Client: One tryptophan, the only one in the target, sits within the site I want an antibody to cover. The protein is the GH36 C-terminal domain-containing protein from Lactiplantibacillus, and this is the target sequence: MIKYQQLKSTFIKAHFYRLPTTRHVVAWLLVTADKKQAICCYLNGLNSAVKTQHPLPLHYLDAELTYSDSSGNSYTGHQLNTMGIPLKPTNADFTSQLIYLRQS
The starting Fv, heavy chain then light chain, is: VH: EVQLVQSGAEVKKPGESLKISCKASGYTYDILFIGWVRQMPGKGLEWMGIIFRPIDLPRYSPSFQGQVTISADKSISTAYLQWSSLKASDTAMYYCARLDLYSGSLDYWGQGTLVTVSS VL: DIQMTQSPSSLSASVGDRVTITCQASQDIDDLLNWYQQKPGKAPKLLIYDADSLATGVPSRFSGSGSGTDFTLTISSLQPEDIATYYCQQSDYGGRITFGQGTKVEIK

The predicted pose of the binder on its target:
Amino acid sequence: MIKYQQLKSTFIKAHFYRLPTTRHVVAWLLVTADKKQAICCYLNGLNSAVKTQHPLPLHYLDAELTYSDSSGNSYTGHQLNTMGIPLKPTNADFTSQLIYLRQS
Amino acid sequence: EVQLVQSGAEVKKPGESLKISCKASGYTYDILFIGWVRQMPGKGLEWMGIIFRPIDLPRYSPSFQGQVTISADKSISTAYLQWSSLKASDTAMYYCARLDLYSGSLDYWGQGTLVTVSS
Amino acid sequence: DIQMTQSPSSLSASVGDRVTITCQASQDIDDLLNWYQQKPGKAPKLLIYDADSLATGVPSRFSGSGSGTDFTLTISSLQPEDIATYYCQQSDYGGRITFGQGTKVEIK
């Protein structure tokens, strides 16, 4: 389990990006200056986002790097920027989620 | 309903430190960003910066970088604005506000904390 | 930073008048422009977000328009309770936030 408070020093100079919103998802991306680490934070809307959920394009990652999430899944930066990251289903509307990505 | 309750008015002397607070309650979803806005007497609104609460990570407007400290204590749903050494020019009303992720607007505001710095 | 210029800086109008306030951005901000109302002695309140969307509970006499660099807030029929200072604010995709200088509205 990732303790996000321990990431403060890593992200002290990170860039904050407001990602283009969808009808059901609002999101921001924090990216370190070297683009080797990122935190995606997103909020599901009111609706049944559980029924149909599209991956969330992140846009601002390094397309040439490979990233891993905390569950061990791997993605290229190109894939994350263009096709997006899979979003986890949630039991409740308006819950926020954080995805930590690091270069693998 | 979301409420942002700020700490009470402060009267200070130059050189003193100060930490004012903004406590969030009554929200239906997580508040990820709290921002701070200064309004000097008779003047307009000035953006100071935000705090990304999950990791206590601030971002400052260029005019305020190095002038104040913005922080958060997630365990008590509170954001802070702090000066290590107040100046008379810090006399102002200070507002906290929630940054709404959906619209990118400041949709809920605290009542303000009046800070007066005089000899 | 993006500069936001409001005009006029102040105005006086009669109850029932149409009031128009403009806001100009120093660069293209799409529709990422919000409007706030601040009554004397009170905290600001959100009126309009994303250039033309009315915030919850805001009377329909308020409307916003514009995109790119030029934006307008309109009060179709000024009411006594609309005495306030009005601010525009941009919120670009890079997370930068800037306010205009404000427009003070008074009743004649």
């Amino acid at each position: 389990m990732i303790k996000y408070q321990q990431l403060k020093s890593t992200f002290i100079k990170a860039h904050f990006y407001r990602l283009p919103t969808t009808r059901h998802v609002v999101a921001w991306l924090l990216v370190t200056a070297d683009k080797k680490q990122a935190i995606c934070c997103y909020l599901n809307g009111l609706n049944s986002a559980v029924k149909t959920q599209h991956p969330l394009p992140l846009h601002y990652l390094d397309a040439e790097l490979t990233y891993s999430d905390s569950s061990g899944n791997s993605y290229t930066g190109h894939q994350l920027n263009t096709m997006g990251i899979p979003l986890k289903p949630t039991n409740a509307d308006f819950t926020s989620q954080l995805i930590y990505l690091r270069q693998s | 309903e979301v409420q942002l309750v700020q700490s009470g008015a402060e009267v200070k002397k130059p050189g003193e430190s100060l930490k004012i607070s903004c406590k969030a309650s009554g929200y239906t979803y997580d508040i990820l960003f709290i921002g701070w806005v200064r309004q000097m007497p008779g003047k307009g609104l000035e953006w100071m910066g935000i705090i990304f609460r999950p990791i206590d990570l601030p971002r400052y407007s260029p005019s305020f970088q190095g002038q104040v400290t913005i922080s958060a204590d997630k365990s008590i749903s509170t954001a802070y604005l702090q000066w290590s050494s107040l100046k008379a020019s810090d006399t102002a009303m200070y507002y906290c506000a929630r940054l709404d992720l959906y619209s990118g607007s400041l949709d809920y505001w605290g009542q303000g904390t009046l800070v007066t710095v005089s000899s | 930073d993006i500069q936001m210029t409001q005009s006029p800086s102040s105005l006086s109008a009669s109850v029932g008048d149409r009031v128009t306030i403009t806001c100009q951005a120093s660069q293209d901000i799409d529709d990422l422009l919000n409007w706030y109302q601040q009554k004397p002695g009170k905290a600001p309140k959100l009126l309009i977000y994303d250039a033309d969307s009315l915030a919850t509970g805001v009377p329909s006499r308020f409307s916003g328009s514009g995109s790119g660099t030029d934006f307008t807030l309109t009060i179709s029929s000024l009411q006594p309770e609309d005495i306030a200072t009005y601010y525009c604010q941009q919120s670009d995709y890079g997370g930068r936030i800037t306010f205009g200088q404000g427009t003070k509205v008074e009743i004649k």
What does that tryptophan meet?

Consultant: Target Trp28 lies beside Phe16 on a mostly greasy strand surface. In the starting design, H:Phe33, H:Leu99 and H:Leu101 pack against it, while H:Phe52 covers Phe16, Leu30 and Cys41. At one edge H:Asp56 forms a salt bridge with Lys8, and H:Arg59 hydrogen-bonds to the backbone of Phe11, Ile12 and Ala14. H: and L: mark the binder's chains, each numbered sequentially; residues without a prefix are the target's. Every structure and every binding effect discussed here is computed, not measured.

Client: Before I put H:F52L, in CDR-H2, on the order sheet, tell me: is it predicted to hurt binding to the target?

Consultant: Yes, predicted binding suffers badly, so the starting design remains the running best. H:Phe52 packs on Phe16, Leu30 and Cys41. With leucine, the model gives no trustworthy placement, so there are no new contacts to read. Leucine is smaller and lacks an aromatic ring, which probably leaves this greasy patch poorly covered.

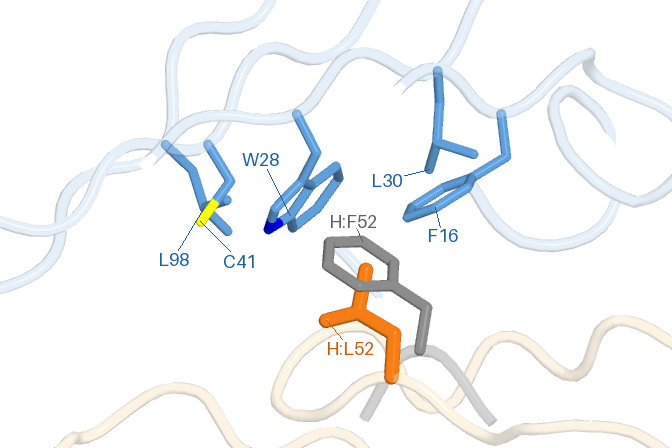
H:F52L in close-up, with the old side chain in gray, the new one in orange and target residues Phe16, Trp28, Leu30, Cys41 and Leu98 in blue. These views use one predicted model apiece and draw its polar contacts as dashes; the text goes by what most predictions agree on, which may be fewer bonds.

Client: What happens to predicted affinity when H:L99H and H:L101P are introduced together in CDR-H3?

Consultant: Predicted affinity rises, and this variant becomes the running best. H:Leu99 packs on Trp28, but H:His99 makes no lasting contact. H:Pro101 keeps the packing on Val26 and Trp28, gives up Leu43 and adds a backbone hydrogen bond to Arg18. Elsewhere, H:Asp30 gains hydrogen bonds to Phe94 and Ser96, while L:Tyr93 loses one to Arg18. The added polar links may outweigh the lost packing, but the two replacements arrive together and can't be credited separately.

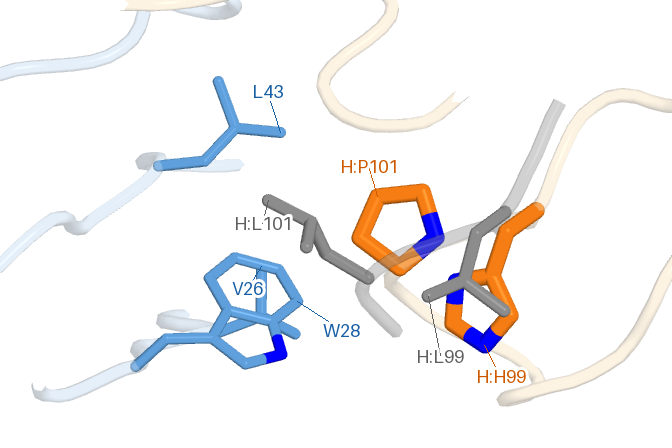
H:L101P and H:L99H in close-up, with target residues Val26, Trp28 and Leu43.

Client: Predict the outcome of H:F52L on complex formation now that CDR-H3 has changed.

Consultant: Complex formation is predicted to be strongly disfavoured, and the running best stays. H:Phe52 still packs on Phe16, Leu30 and Cys41 before the change, and the leucine variant again lacks a reliable modelled pose. The same inference holds in this second background: the smaller, non-aromatic side chain seems a poor substitute here.

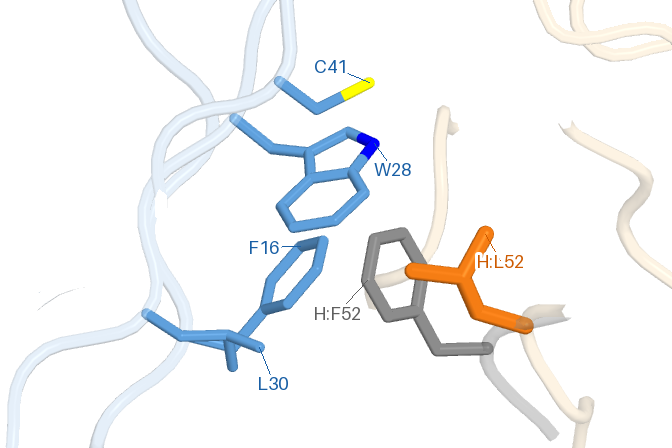
H:F52L in close-up in the updated design, with target residues Phe16, Trp28, Leu30 and Cys41.

Client: Before L:G95V, in CDR-L3, goes on the order sheet: is it predicted to hurt binding?

Consultant: No, it is predicted to help, and it is carried forward as the running best. L:Gly95 has no steady contact with the target, whereas L:Val95 packs on Arg18. L:Tyr93 also gains a backbone hydrogen bond to Trp28, and H:Tyr29 reaches Leu46. One hydrogen bond goes, from the side chain of H:Tyr102 to the backbone of Gly45. The likely benefit is simple: valine supplies a side chain where glycine has none.

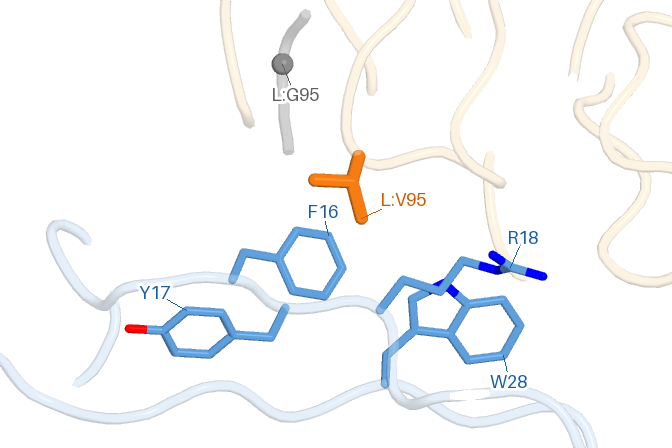
L:G95V in close-up, the old binder laid onto the new pose, with target residues Phe16, Tyr17, Arg18 and Trp28.

Client: What happens to predicted affinity when H:Y102E is introduced into CDR-H3?

Consultant: Predicted affinity falls sharply, so the running best is unchanged. H:Tyr102 packs on Val26, Leu43, Gly45 and Leu46, and its side chain hydrogen-bonds to the backbone of Asn44. H:Glu102 keeps only the packing on Leu46, though H:Thr28 newly touches Phe94. In this background, losing the broad aromatic contact probably costs more than glutamate's charge returns.

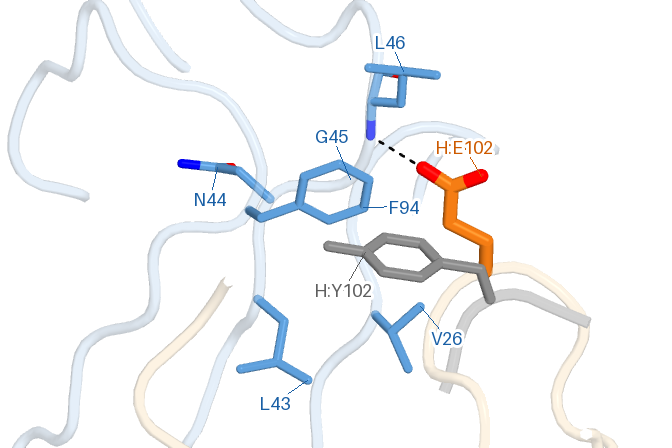
H:Y102E in close-up, with target residues Val26, Leu43, Asn44, Gly45, Leu46 and Phe94.

Client: Predict the outcome for complex formation when H:Y102E comes with L:A51D in CDR-L2 and L:Y93G in CDR-L3.

Consultant: Complex formation is predicted to be disfavoured, and the running best stands. H:Glu102 now packs on Val26 and makes a backbone hydrogen bond to Arg18, but the tyrosine's other contacts are gone. L:Tyr93 packs on Arg18 and bonds to Trp28 through its backbone; L:Gly93 only grazes both. Position L:51 has no steady target contact before or after. Lost side-chain surface at H:102 and L:93 may contribute, but the three replacements can't be separated.

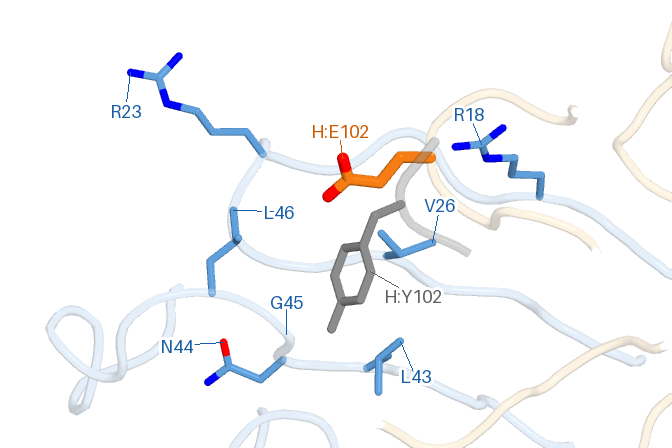
H:Y102E in close-up in the triple variant, with target residues Arg18, Arg23, Val26, Leu43, Asn44, Gly45 and Leu46.

Client: Before I order H:F33W, in CDR-H1, with H:F52N, in CDR-H2: does the pair hurt predicted binding?

Consultant: Yes, predicted binding suffers greatly, and the running best is kept. H:Phe33 packs on Phe16 and Trp28, next to H:Phe52 on Phe16, Leu30 and Cys41. The model can't place the double variant with confidence, so its contacts are unknown. Tryptophan is bulkier and asparagine is polar; either could suit this greasy site badly, and the pair doesn't say which matters more.

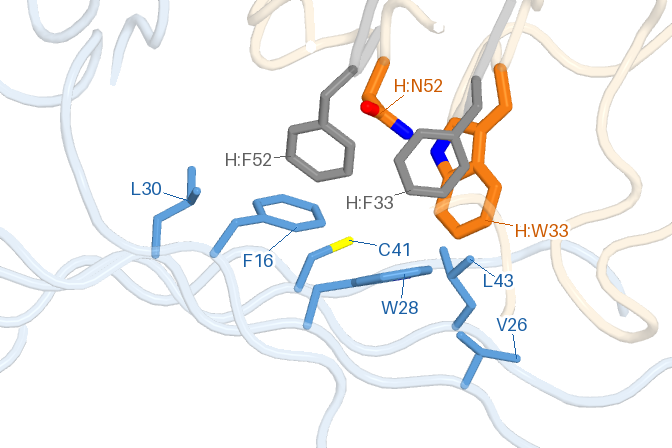
H:F33W and H:F52N in close-up, with target residues Phe16, Val26, Trp28, Leu30, Cys41 and Leu43.

Client: What happens to predicted affinity when H:Y102E and H:D107A, both in CDR-H3, are combined with L:Y93G?

Consultant: Predicted affinity rises, and this variant becomes the running best. That is hard to read from the altered residues: H:Glu102 merely brushes His24 and Leu46, L:Gly93 has no steady contact, and position H:107 has none before or after. Around them, H:Tyr29 exchanges Leu46 for Thr95, H:Leu32 adds Leu43, and H:Asp30 trades its backbone link with Phe94 for one to Ser96. The contacts don't clearly explain the gain. Nor can H:D107A take the credit, since the earlier triple variant also differs by carrying L:A51D.

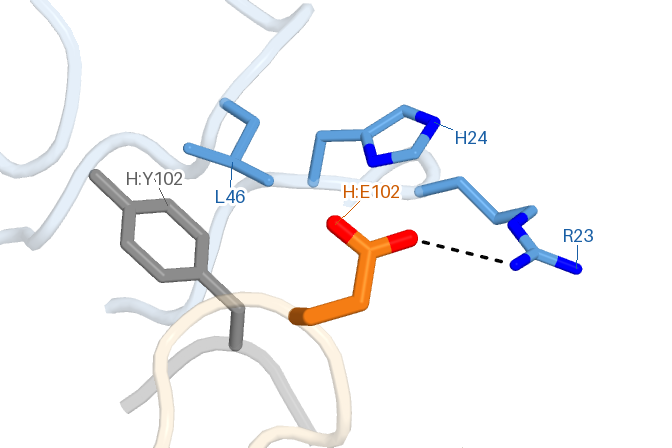
H:Y102E in close-up, the old binder laid onto the new pose, with target residues Arg23, His24 and Leu46.

Client: Predict the outcome of H:D100P, in CDR-H3, on complex formation.

Consultant: Complex formation is predicted to be disfavoured, so the running best remains. H:Asp100 only skims Phe94, and H:Pro100 has no steady contact. The visible losses lie elsewhere: H:Tyr29 leaves Thr95, H:Asp30 loses its backbone hydrogen bond to Ser96, and H:Phe33 leaves Cys41. Those indirect losses may account for the drop, though the contacts don't show why this replacement causes them.

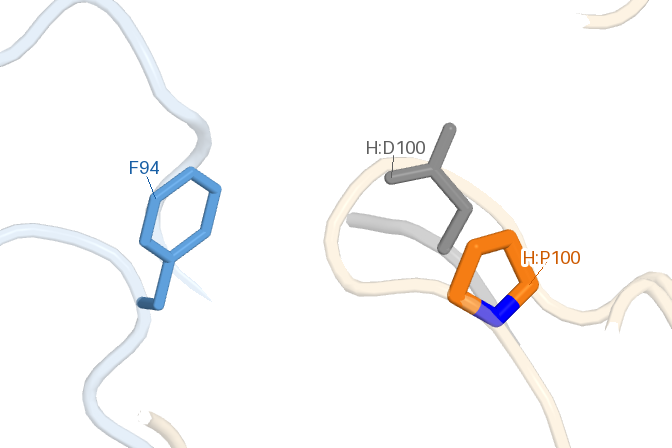
H:D100P in close-up, with target residue Phe94.

Client: Before H:G104Q, also in CDR-H3, goes on the order sheet: is it predicted to hurt binding?

Consultant: Yes, predicted binding suffers, and the running best is retained. H:Gly104 lightly touches Arg18 and Val26, while H:Gln104 packs on Arg18. H:Asp30 picks up new hydrogen bonds to Phe94 and Ser96 but loses its earlier backbone bond to Ser96; H:Tyr29 leaves Thr95 and H:Leu32 leaves Ser96. More contact at the replaced position therefore doesn't mean a better prediction. Glutamine's extra bulk may crowd a spot that suits glycine.

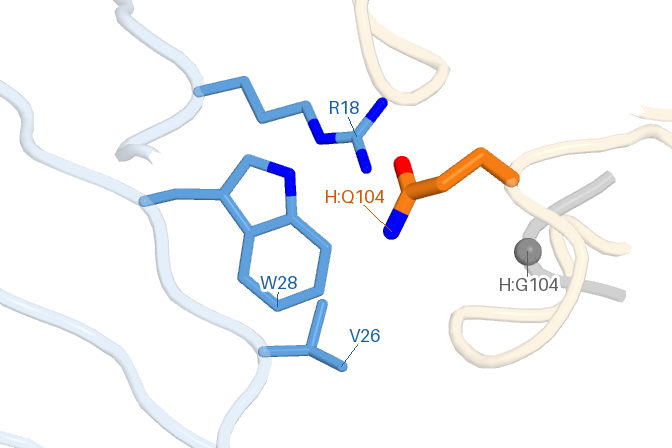
H:G104Q in close-up, the old binder laid onto the new pose, with target residues Arg18, Val26 and Trp28.

Client: What happens to predicted affinity when H:Y29F is introduced into CDR-H1?

Consultant: Predicted affinity holds about steady, and the running best is left as it is. H:Tyr29 packs on Phe94 and Thr95; H:Phe29 has no steady contact. H:Asp30 loses its backbone bond to Ser96, H:Phe33 leaves Cys41 and L:Ser91 loses its hydrogen bond to Arg18, while H:Pro101 gains Gly45. The replacement removes only a hydroxyl, and the prediction suggests that neither this group nor the edge packing is critical.

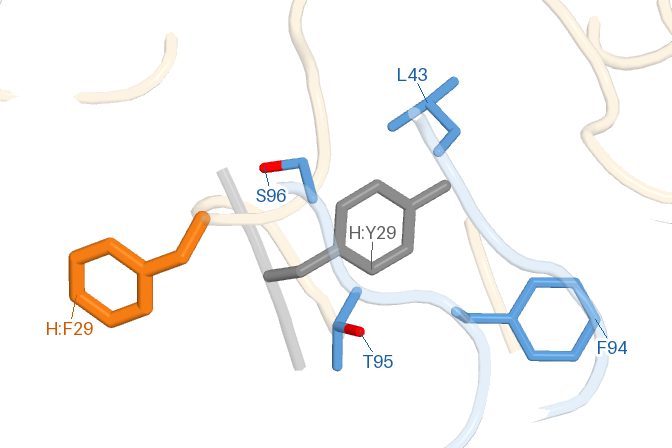
H:Y29F in close-up, with target residues Leu43, Phe94, Thr95 and Ser96.

Client: Predict the outcome for complex formation of H:F33I, in CDR-H1, paired with L:S91G, in CDR-L3.

Consultant: Complex formation is predicted to be disfavoured, and the running best holds. H:Phe33 packs on Phe16, Trp28 and Cys41; H:Ile33 keeps the first two. L:Ser91 hydrogen-bonds to Arg18, and L:Gly91 can't replace that side chain. H:Ile50 gains Phe16, but H:Phe52 loses Leu98. Losing the aromatic ring at H:33 may matter, yet the pairing leaves the blame shared. The Arg18 bond is also lost in the near-neutral H:Y29F variant, so its absence alone needn't be costly.

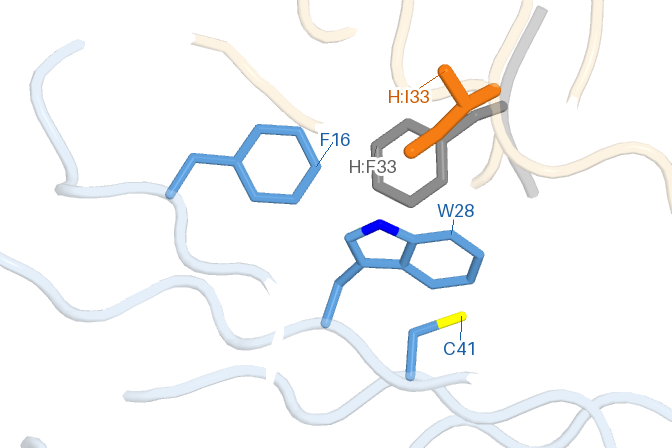
H:F33I in close-up, with target residues Phe16, Trp28 and Cys41.

Client: Before I put H:H99Y, in CDR-H3, on the order sheet: does it hurt predicted binding?

Consultant: Yes, predicted binding suffers severely, and the running best stays. By this stage H:His99 packs on Trp28. With tyrosine, the model finds no dependable arrangement, so whether that contact survives is unclear. Tyrosine is aromatic too, but larger, and its size may be what this position tolerates poorly.

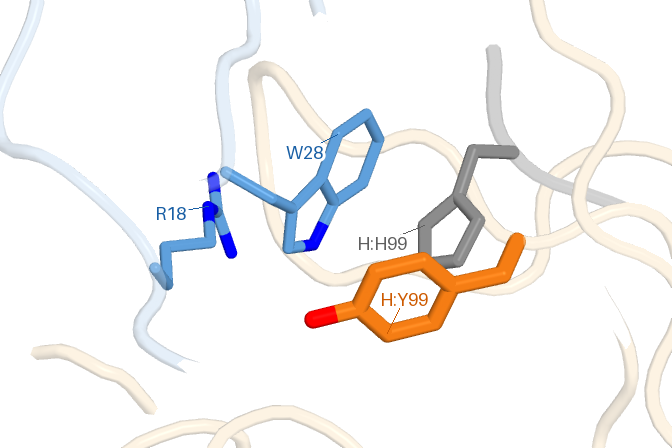
H:H99Y in close-up, the variant laid onto the earlier design's pose, with target residues Arg18 and Trp28.

Client: What happens to predicted affinity when H:Y29F, H:P54F in CDR-H2 and H:E102L in CDR-H3 go in together?

Consultant: Predicted affinity falls by a wide margin, so the running best is unchanged. H:Phe29 keeps Phe94 but not Thr95. H:Pro54 packs on Leu98, and H:Phe54 extends that to Tyr4 and Ile39. H:Leu102 only skims Val26 and Leu46, much as glutamate skims His24 and Leu46. Meanwhile H:Phe33 loses Phe16 and H:Phe52 loses Ile39. The larger side chain at H:54 may disturb that neighbouring packing. H:Y29F alone is near neutral, but H:P54F and H:E102L aren't separated.

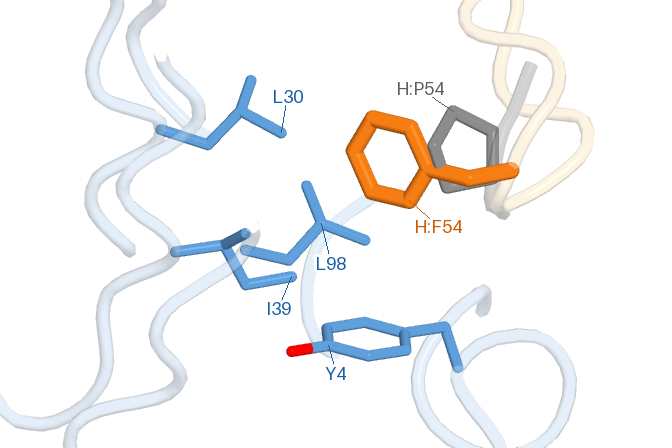
H:P54F in close-up, with target residues Tyr4, Leu30, Ile39 and Leu98.

Client: Predict the outcome for complex formation of H:L32F in CDR-H1, H:H99V in CDR-H3 and L:L32Q in CDR-L1 together.

Consultant: Complex formation is predicted to be strongly disfavoured, and the running best is kept. H:Leu32 packs on Cys41, Tyr42, Leu43 and Ser96; H:Phe32 loses Leu43. H:His99 packs on Trp28, and H:Val99 has no steady contact. Position L:32 barely meets Arg18 either way. H:Pro101 and H:Glu102 gain backbone hydrogen bonds, to Trp28 and Arg18, without rescuing the prediction. Valine's smaller, non-aromatic side chain may leave Trp28 less covered, but the replacements aren't isolated.

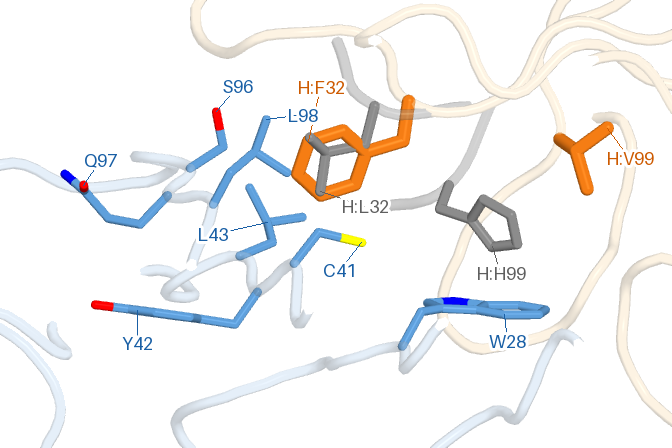
H:L32F and H:H99V in close-up, with target residues Trp28, Cys41, Tyr42, Leu43, Ser96, Gln97 and Leu98.

Client: Which design stands at the end?

Consultant: The one carrying H:L99H, H:L101P, H:Y102E, H:D107A, L:Y93G and L:G95V, predicted to bind far better than the start. Its sequence is: VH: EVQLVQSGAEVKKPGESLKISCKASGYTYDILFIGWVRQMPGKGLEWMGIIFRPIDLPRYSPSFQGQVTISADKSISTAYLQWSSLKASDTAMYYCARHDPESGSLAYWGQGTLVTVSS VL: DIQMTQSPSSLSASVGDRVTITCQASQDIDDLLNWYQQKPGKAPKLLIYDADSLATGVPSRFSGSGSGTDFTLTISSLQPEDIATYYCQQSDGGVRITFGQGTKVEIK

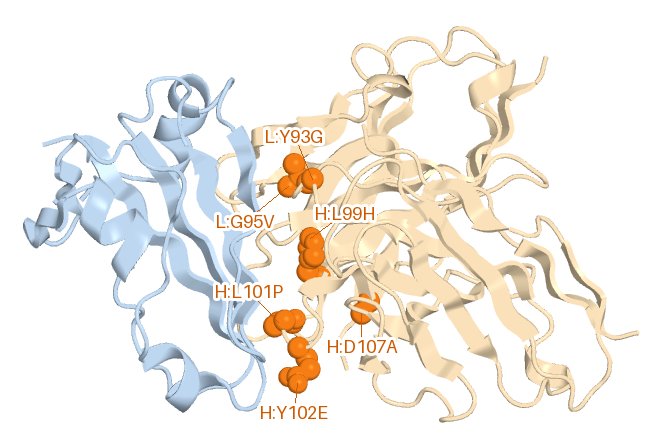
The whole final complex, with the target in pale blue, the binder in pale orange and the side chains that differ from the start as orange spheres.

Client: So what does this target want from a binder?

Consultant: The predictions favor an aromatic, greasy core. Keep phenylalanine at H:52, over Phe16, Leu30 and Cys41: leucine alone fares far worse in two backgrounds. Phenylalanine also looks best at H:33, against Phe16 and Trp28, though both alternatives come with other replacements. Leucine at H:32 and proline at H:54 fit the same greasy surface, again with shared evidence.

Around Trp28, histidine at H:99 belongs to the best design, while tyrosine there is strongly disfavoured. Proline at H:101 comes with that histidine, so its own contribution is unknown. Near Arg18, a small greasy valine at L:95 is favoured, and H:104 is better left as glycine. Keep aspartate at H:100 as well, even though it touches little.

At the polar edge, an acidic H:Asp56 suits Lys8, and H:Arg59 suits the exposed backbone of Phe11, Ile12 and Ala14. Those two pairings are sensible to preserve, but no variant tests them.

Avoid shrinking or polarizing the aromatic core, and avoid adding bulk just to gain contacts. Treat H:102 as dependent on its surroundings: glutamate is strongly disfavoured alone, yet present in the best design. H:Tyr29 leaves more freedom, since phenylalanine there is predicted to change little.